A tryptophan on a target helix anchors this site, touched by side chains from helices 2 and 3 of a 90-residue minibinder. The target is a DUF2949 domain-containing protein from Cyanobacteriota. All structures and binding outcomes here come from computation, not measurement.

Target sequence: MQAQFIRFLQEDMEIGAAEIAFAQRLLDKLMPQQSVQDSNLLATILWQYGLVNLKQLDRMFDWLETA

Starting binder: NMTDEEKIPENFGIIQEYLEKAKDLIEEAKKTASPELIKRLESRKKEIEDAAEELRAAVGTVPAAEVRRKGEQLVFVAEFFIPYLEGLLQ

This is the structural model for those sequences.
Amino acid sequence: MQAQFIRFLQEDMEIGAAEIAFAQRLLDKLMPQQSVQDSNLLATILWQYGLVNLKQLDRMFDWLETA
Amino acid sequence: NMTDEEKIPENFGIIQEYLEKAKDLIEEAKKTASPELIKRLESRKKEIEDAAEELRAAVGTVPAAEVRRKGEQLVFVAEFFIPYLEGLLQ
Repeated sequence: MQAQFIRFLQEDMEIGAAEIAFAQRLLDKLMPQQSVQDSNLLATILWQYGLVNLKQLDRMFDWLETA
Repeated sequence: NMTDEEKIPENFGIIQEYLEKAKDLIEEAKKTASPELIKRLESRKKEIEDAAEELRAAVGTVPAAEVRRKGEQLVFVAEFFIPYLEGLLQ
């Protein structure tokens, strides 16, 4: 699930690997007891730190609901 | 037990409560945060506001289940914004 989401972020949303890695590290640091596979939280962190806008976040949520 | 038609206005209420809290937290952050950070925070808040208004305008033309689902996503985004803002004040 998360590997497919990461591929979607890189290929379809064109988000850089460094930005994705930053968000993943932040998720692990801020919520160490949360699953690293919580893709909704990862997407929201990307939005929160300005790496994507809310319309891009909406596309991520839509992808996650259909995948 | 709540229908989509009942849940939709509840979601808007929750979003507004979070937006009011975000407003207060951003005002407090203005005392110490850089103008560039404040501009980003205001932009994030505005994105939520605009999305909520767009969703509110869709009530009655977009299926209720979809409006409810998108409203729940906005509640999640607005709720997550709050601890981030609170963290900036510490």

Binder helix 2 meets that tryptophan, W47, while helix 3 runs across target L41, T44 and F61 and pairs with the acidic D62 and E65. Each mutant is built on and compared with the parent sequence, the best design up to that point.

## Q73F

Binder Q73, on helix 3, rests against target F61. With Q73F, the predicted hold of the binder on the target tightens, and the replacement is carried forward. The ring keeps F61 and reaches target L54, L57 and D58, although binder E54 loses its salt bridge to target K55. Covering this largely nonpolar patch may help, without being the only way to fill the position.

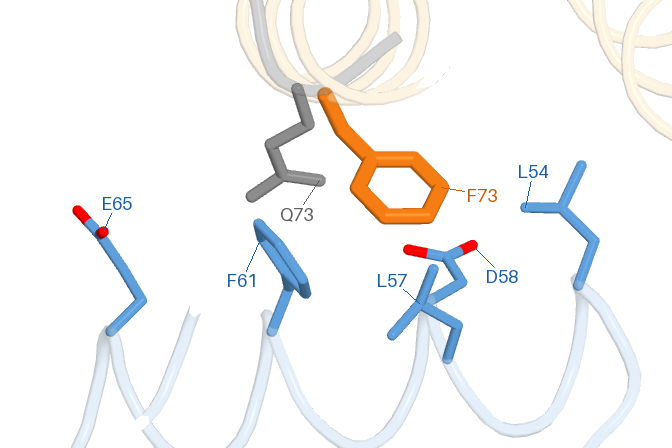
Q73F, with the old side chain in gray, the new one in orange, and target L54, L57, D58 and F61 in blue. These views use one predicted model apiece and draw its polar contacts as dashes; the discussion ignores those that don't recur across predictions.

## L74K

Binder L74, on helix 3, only grazes target L54. Once L74K is in place, the binder is predicted to bind more loosely, so leucine stays. K74 forms a salt bridge with target D58, but binder K70 loses its own, and binder F73 leaves target L54. The lysines probably compete for one carboxylate.

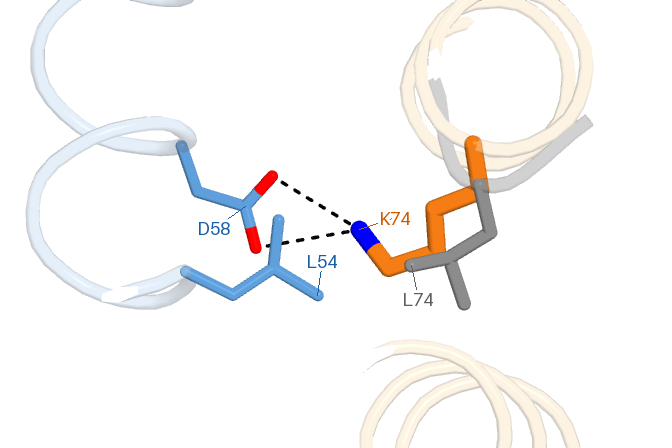
L74K beside target L54 and D58.

## R44W+E47I

On helix 2, binder R44 lies against target W47 and Q48. Binder E47 touches target N53 and L54 and hydrogen-bonds to W47 and the L54 backbone. Were the binder to take on R44W+E47I, the expected result would be a large loss of binding, and the pair is dropped. The mutant cannot be placed reliably on the target. Isoleucine cannot make glutamate's hydrogen bonds, but its share of the loss is unknown.

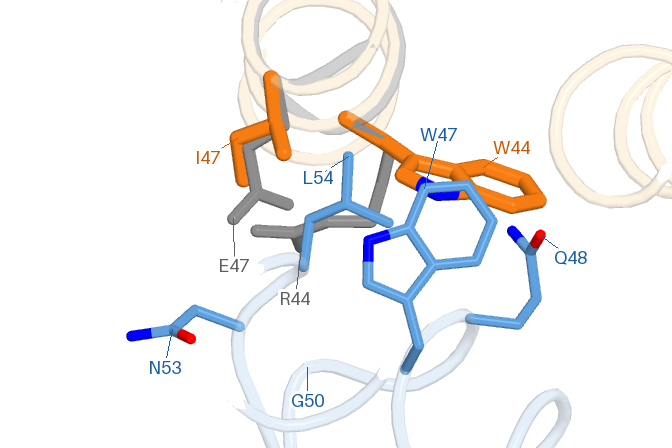
R44W+E47I laid onto the parent's pose, near target W47, Q48, N53 and L54.

## R44W

Here only binder R44, the neighbor of target W47 and Q48, changes. With R44W, the modelled hold loosens sharply, and the parent sequence stands. Again no dependable pose emerges, so this replacement is damaging by itself. A rigid indole may not fit where a flexible polar chain does.

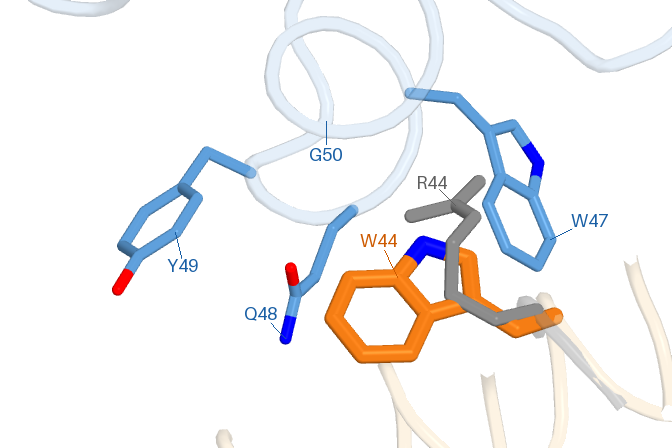
R44W with target W47, Q48, Y49 and G50.

## F80N

Binder F80, on helix 3, sits among target M31, L41, T44, I45 and Q48. Once F80N is made, the binder is predicted to bind about as before, and the parent keeps phenylalanine. The ring's contacts vanish, while the backbone of N80 hydrogen-bonds to target Q48 and binder Y84 bonds to the Q48 backbone. These polar links may offset the lost packing.

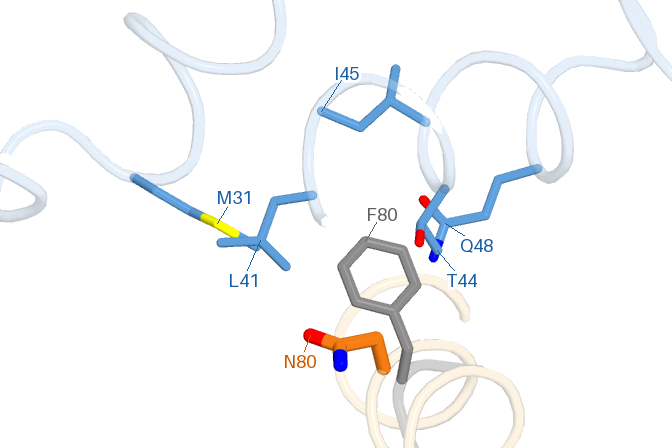
F80N among target M31, L41, T44, I45 and Q48.

## E47S+F81Y

Binder E47 hydrogen-bonds to target W47 and the L54 backbone, and binder F81 leans on W47 from helix 3. Were the binder to take on E47S+F81Y, predicted binding would fall steeply, so neither is kept. There is no trustworthy pose to inspect. Serine may be too short for glutamate's bonds, or the added tyrosine hydroxyl may fit poorly.

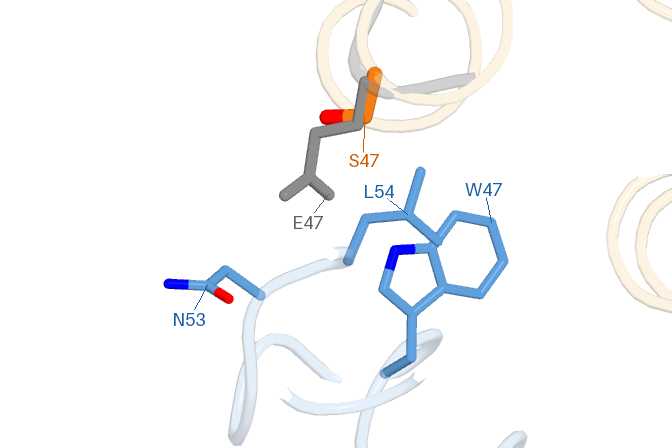
E47S near target W47, N53 and L54.

## R40L+F80G

Binder R40, on helix 2, brushes target Q48, while binder F80 covers the patch around target L41 and I45. With R40L+F80G, the computed hold loosens, and the mutant is set aside. L40 only skims target Q48, Y49 and G50. G80 gives up the ring's packing, and the Q48 hydrogen bonds seen with F80N reappear. Since asparagine is tolerated, the cost may lie in glycine's poor helix propensity or in R40L.

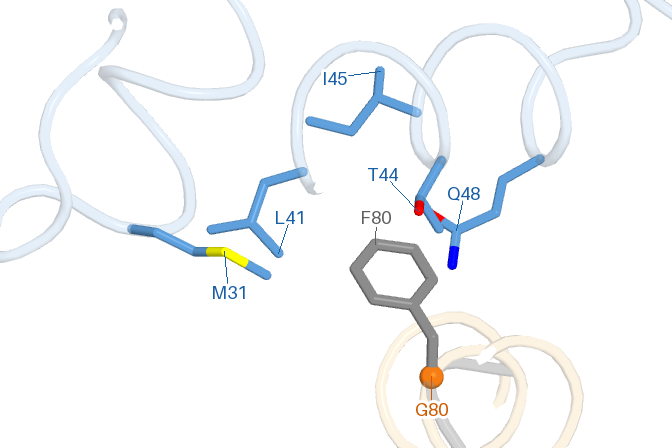
F80G among target M31, L41, T44, I45 and Q48.

## F73N

Binder F73 spans target L54, L57, D58 and F61. Once F73N is introduced, the binder is expected to bind much as before, and F73 remains in the parent. N73 touches only F61, and the salt bridge from binder E54 to target K55 returns. This closely resembles the arrangement with Q73, so the contacts do not explain why asparagine matches phenylalanine when glutamine does not.

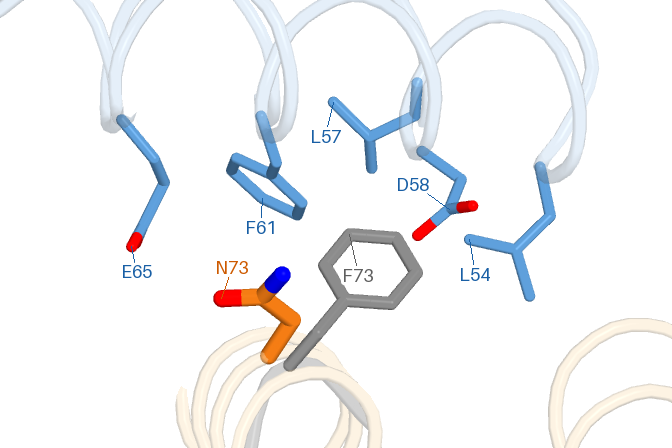
F73N facing target L54, L57, D58 and F61.

## K70Y

Binder K70, on helix 3, forms salt bridges with target D58 and D62. Were the binder to take on K70Y, the result would be a predicted loss of binding, so lysine stays. Y70 still touches D58, and binder R69 shifts its salt bridge from D62 to D58. A neutral ring probably leaves this acidic patch short of positive partners.

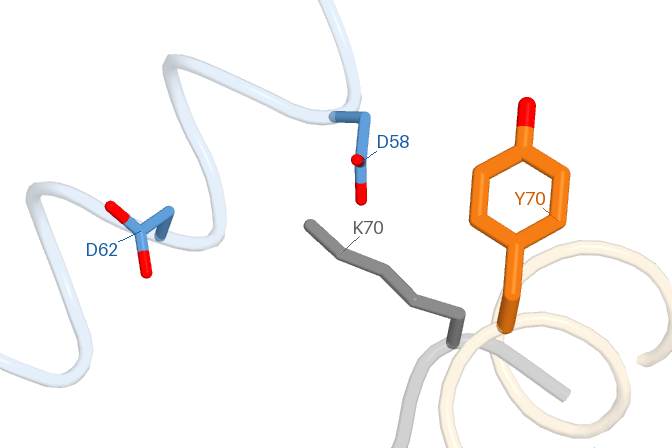
K70Y beside target D58 and D62.

## R40K+F81W

Binder R40 makes glancing contact with target Q48, and binder F81 lies against target W47. With R40K+F81W, the predicted hold tightens, and both replacements enter the parent sequence. K40 has no consistent partner in this model, while W81 stays against W47. The larger ring may cover the target tryptophan better, but the contacts show no new partner, and neither replacement is tested alone.

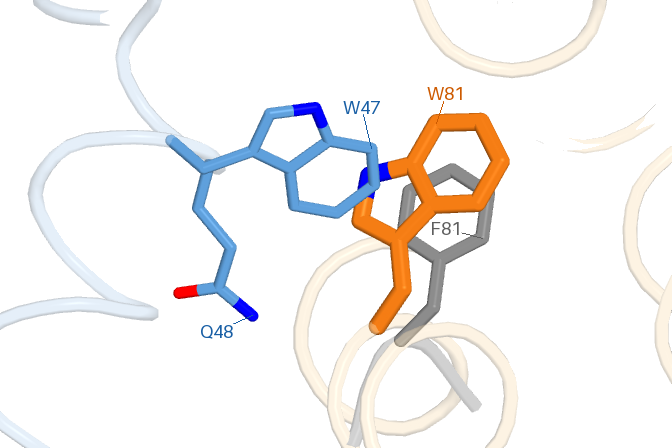
F81W next to target W47 and Q48.

## R44Q

Binder R44 now touches target W47 and Q48 and hydrogen-bonds to the Q48 backbone. Once R44Q is made, the binder is predicted to bind more tightly, and this mutant becomes the parent sequence. Q44 stays against W47 and bonds to the backbones of both W47 and Q48, while binder F76 gains contact with target L41. The shorter amide seems well sized to reach these backbone groups.

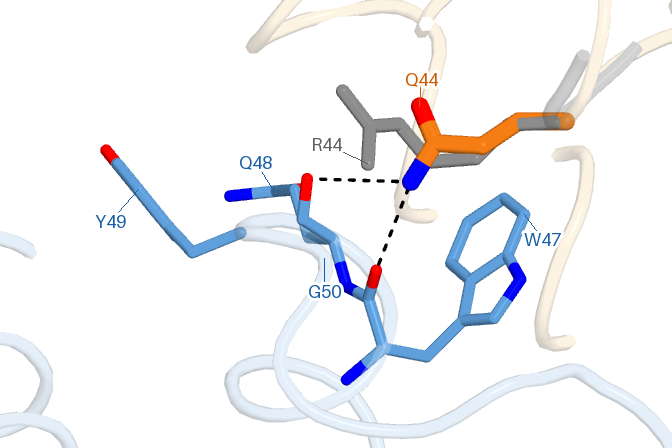
R44Q with target W47, Q48, Y49 and G50.

## F73Y

Binder F73 lies over target L54, L57, D58 and F61. Were the binder to take on F73Y, computed binding would weaken, so the replacement is dropped. Y73 keeps F61 and hydrogen-bonds to target E65, but leaves the leucines and D58. The hydroxyl's need for a partner may draw the ring into a less favorable position.

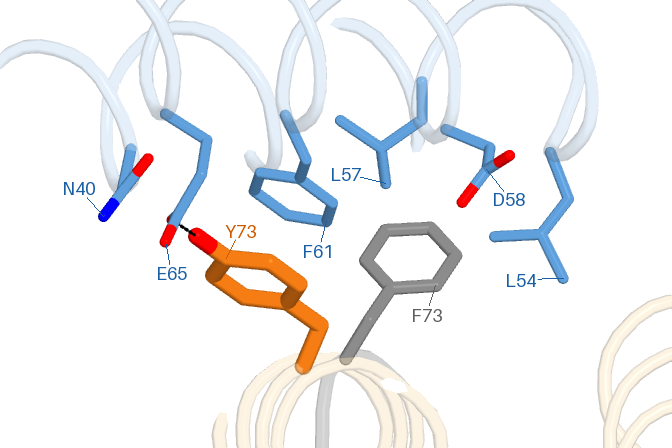
F73Y with target L54, L57, F61 and E65.

## V77I+F80Q

On helix 3, binder V77 touches target W47, L54 and L57, and binder F80 covers target M31, L41, T44, I45 and Q48. With V77I+F80Q, the modelled hold loosens, and the parent is retained. I77 trades L54 for target T44 and F61, while Q80 touches T44 and bonds to Q48 through its own backbone. Given the tolerance for F80N, extra bulk at 77 is a plausible cause, though glutamine need not behave like asparagine.

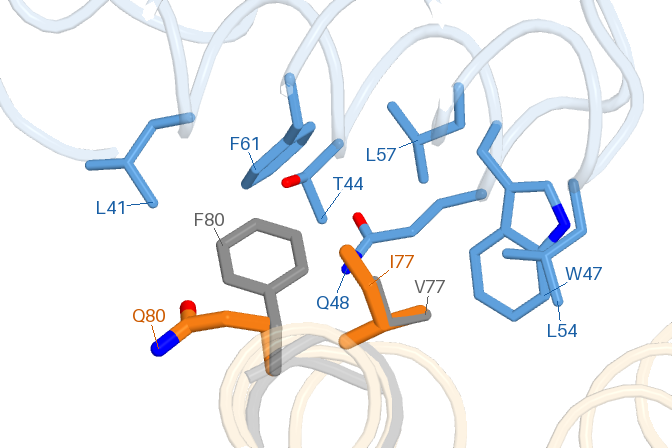
V77I+F80Q against target T44, W47, Q48, L54, L57 and F61.

## Q44V

Binder Q44 hydrogen-bonds to the target backbone at W47 and Q48. Once Q44V is in place, the binder is expected to bind far more loosely, so glutamine stays. V44 still touches W47, but the hydrogen bonds are gone, and binder Y84 parts from target Y49. Together with R44W, this suggests that the position needs a flexible polar side chain.

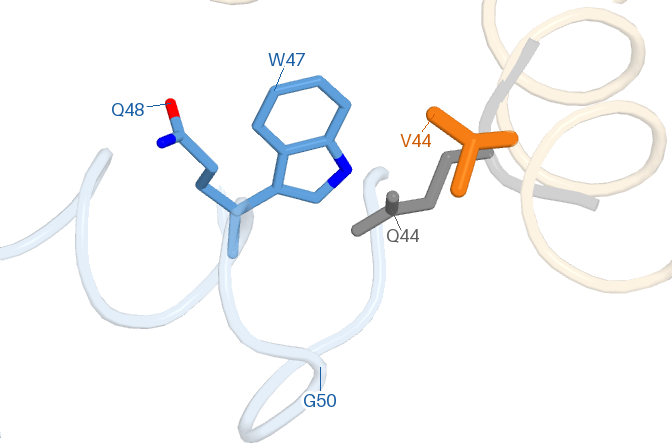
Q44V near target W47, Q48 and G50.

## F76Y

Binder F76, on helix 3, contacts target L41, T44 and F61. Were the binder to take on F76Y, predicted binding would hardly change, and the parent keeps F76. Y76 retains T44 and F61 but loses L41, while binder R69 gains a salt bridge to target E65. These small shifts may cancel.

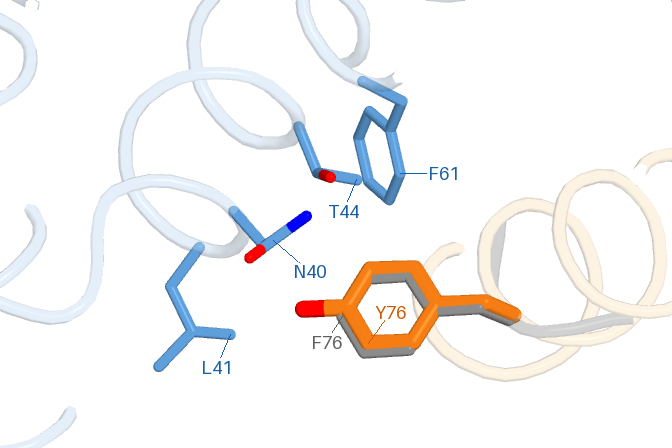
F76Y beside target N40, L41, T44 and F61.

## R69L+F73W

Binder R69, on helix 3, forms a salt bridge with target D62 and touches E65, while binder F73 covers target L54, L57, D58 and F61. With R69L+F73W, the predicted hold loosens greatly, and the pair is discarded. L69 retains only E65 and W73 only F61. Binder F76 also loses target F61, and binder V77 loses target L54. The missing charge, an oversized ring or both could be responsible.

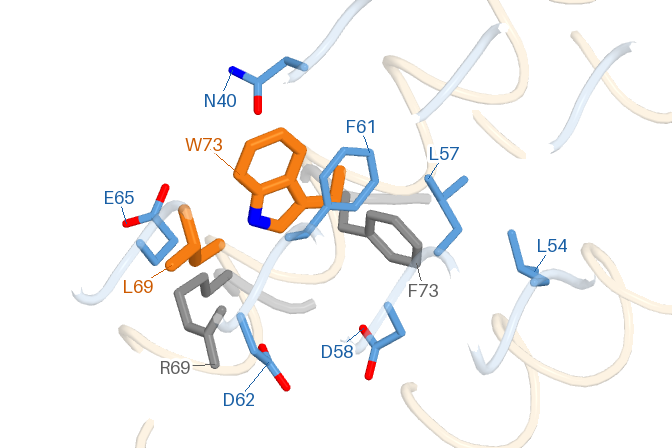
R69L+F73W with target L54, F61, D62 and E65.

## What the target wants

The best design is the starting binder with R40K+R44Q+Q73F+F81W, and it is predicted to bind far better than the start. Its interface is modelled with confidence, and in it binder K40 hydrogen-bonds to the backbone of target Q48.

Final binder: NMTDEEKIPENFGIIQEYLEKAKDLIEEAKKTASPELIKKLESQKKEIEDAAEELRAAVGTVPAAEVRRKGEFLVFVAEFWIPYLEGLLQ

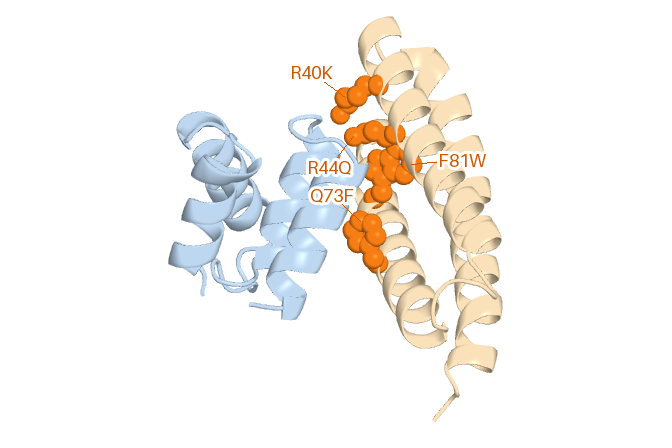
The final complex, with the target in pale blue, the binder in pale orange and the side chains changed from the start as orange spheres.

The predictions favor surrounding target W47 with both polar and nonpolar groups. On binder helix 2, Q44 and E47 supply hydrogen bonds to W47 and the nearby target backbone. Binder I48, V77 and W81 provide nonpolar cover, although the gain with W81 is seen only alongside K40.

Along binder helix 3, the models favor positive charge at 70, and possibly 69, facing target D58 and D62. Binder position 73 does best with phenylalanine or asparagine, 76 accepts phenylalanine or tyrosine, and 80 accepts phenylalanine or asparagine, so a broad set of contacts does not make a residue indispensable.

In the binder, the predictions most clearly disfavor tryptophan or valine at 44, followed by tyrosine at 70 or 73 and a competing lysine at 74. Replacements at 47, 69 and 77 lose only as members of pairs, as do R40L, F73W, F80G, F80Q and F81Y, so the case for avoiding each of them is less certain.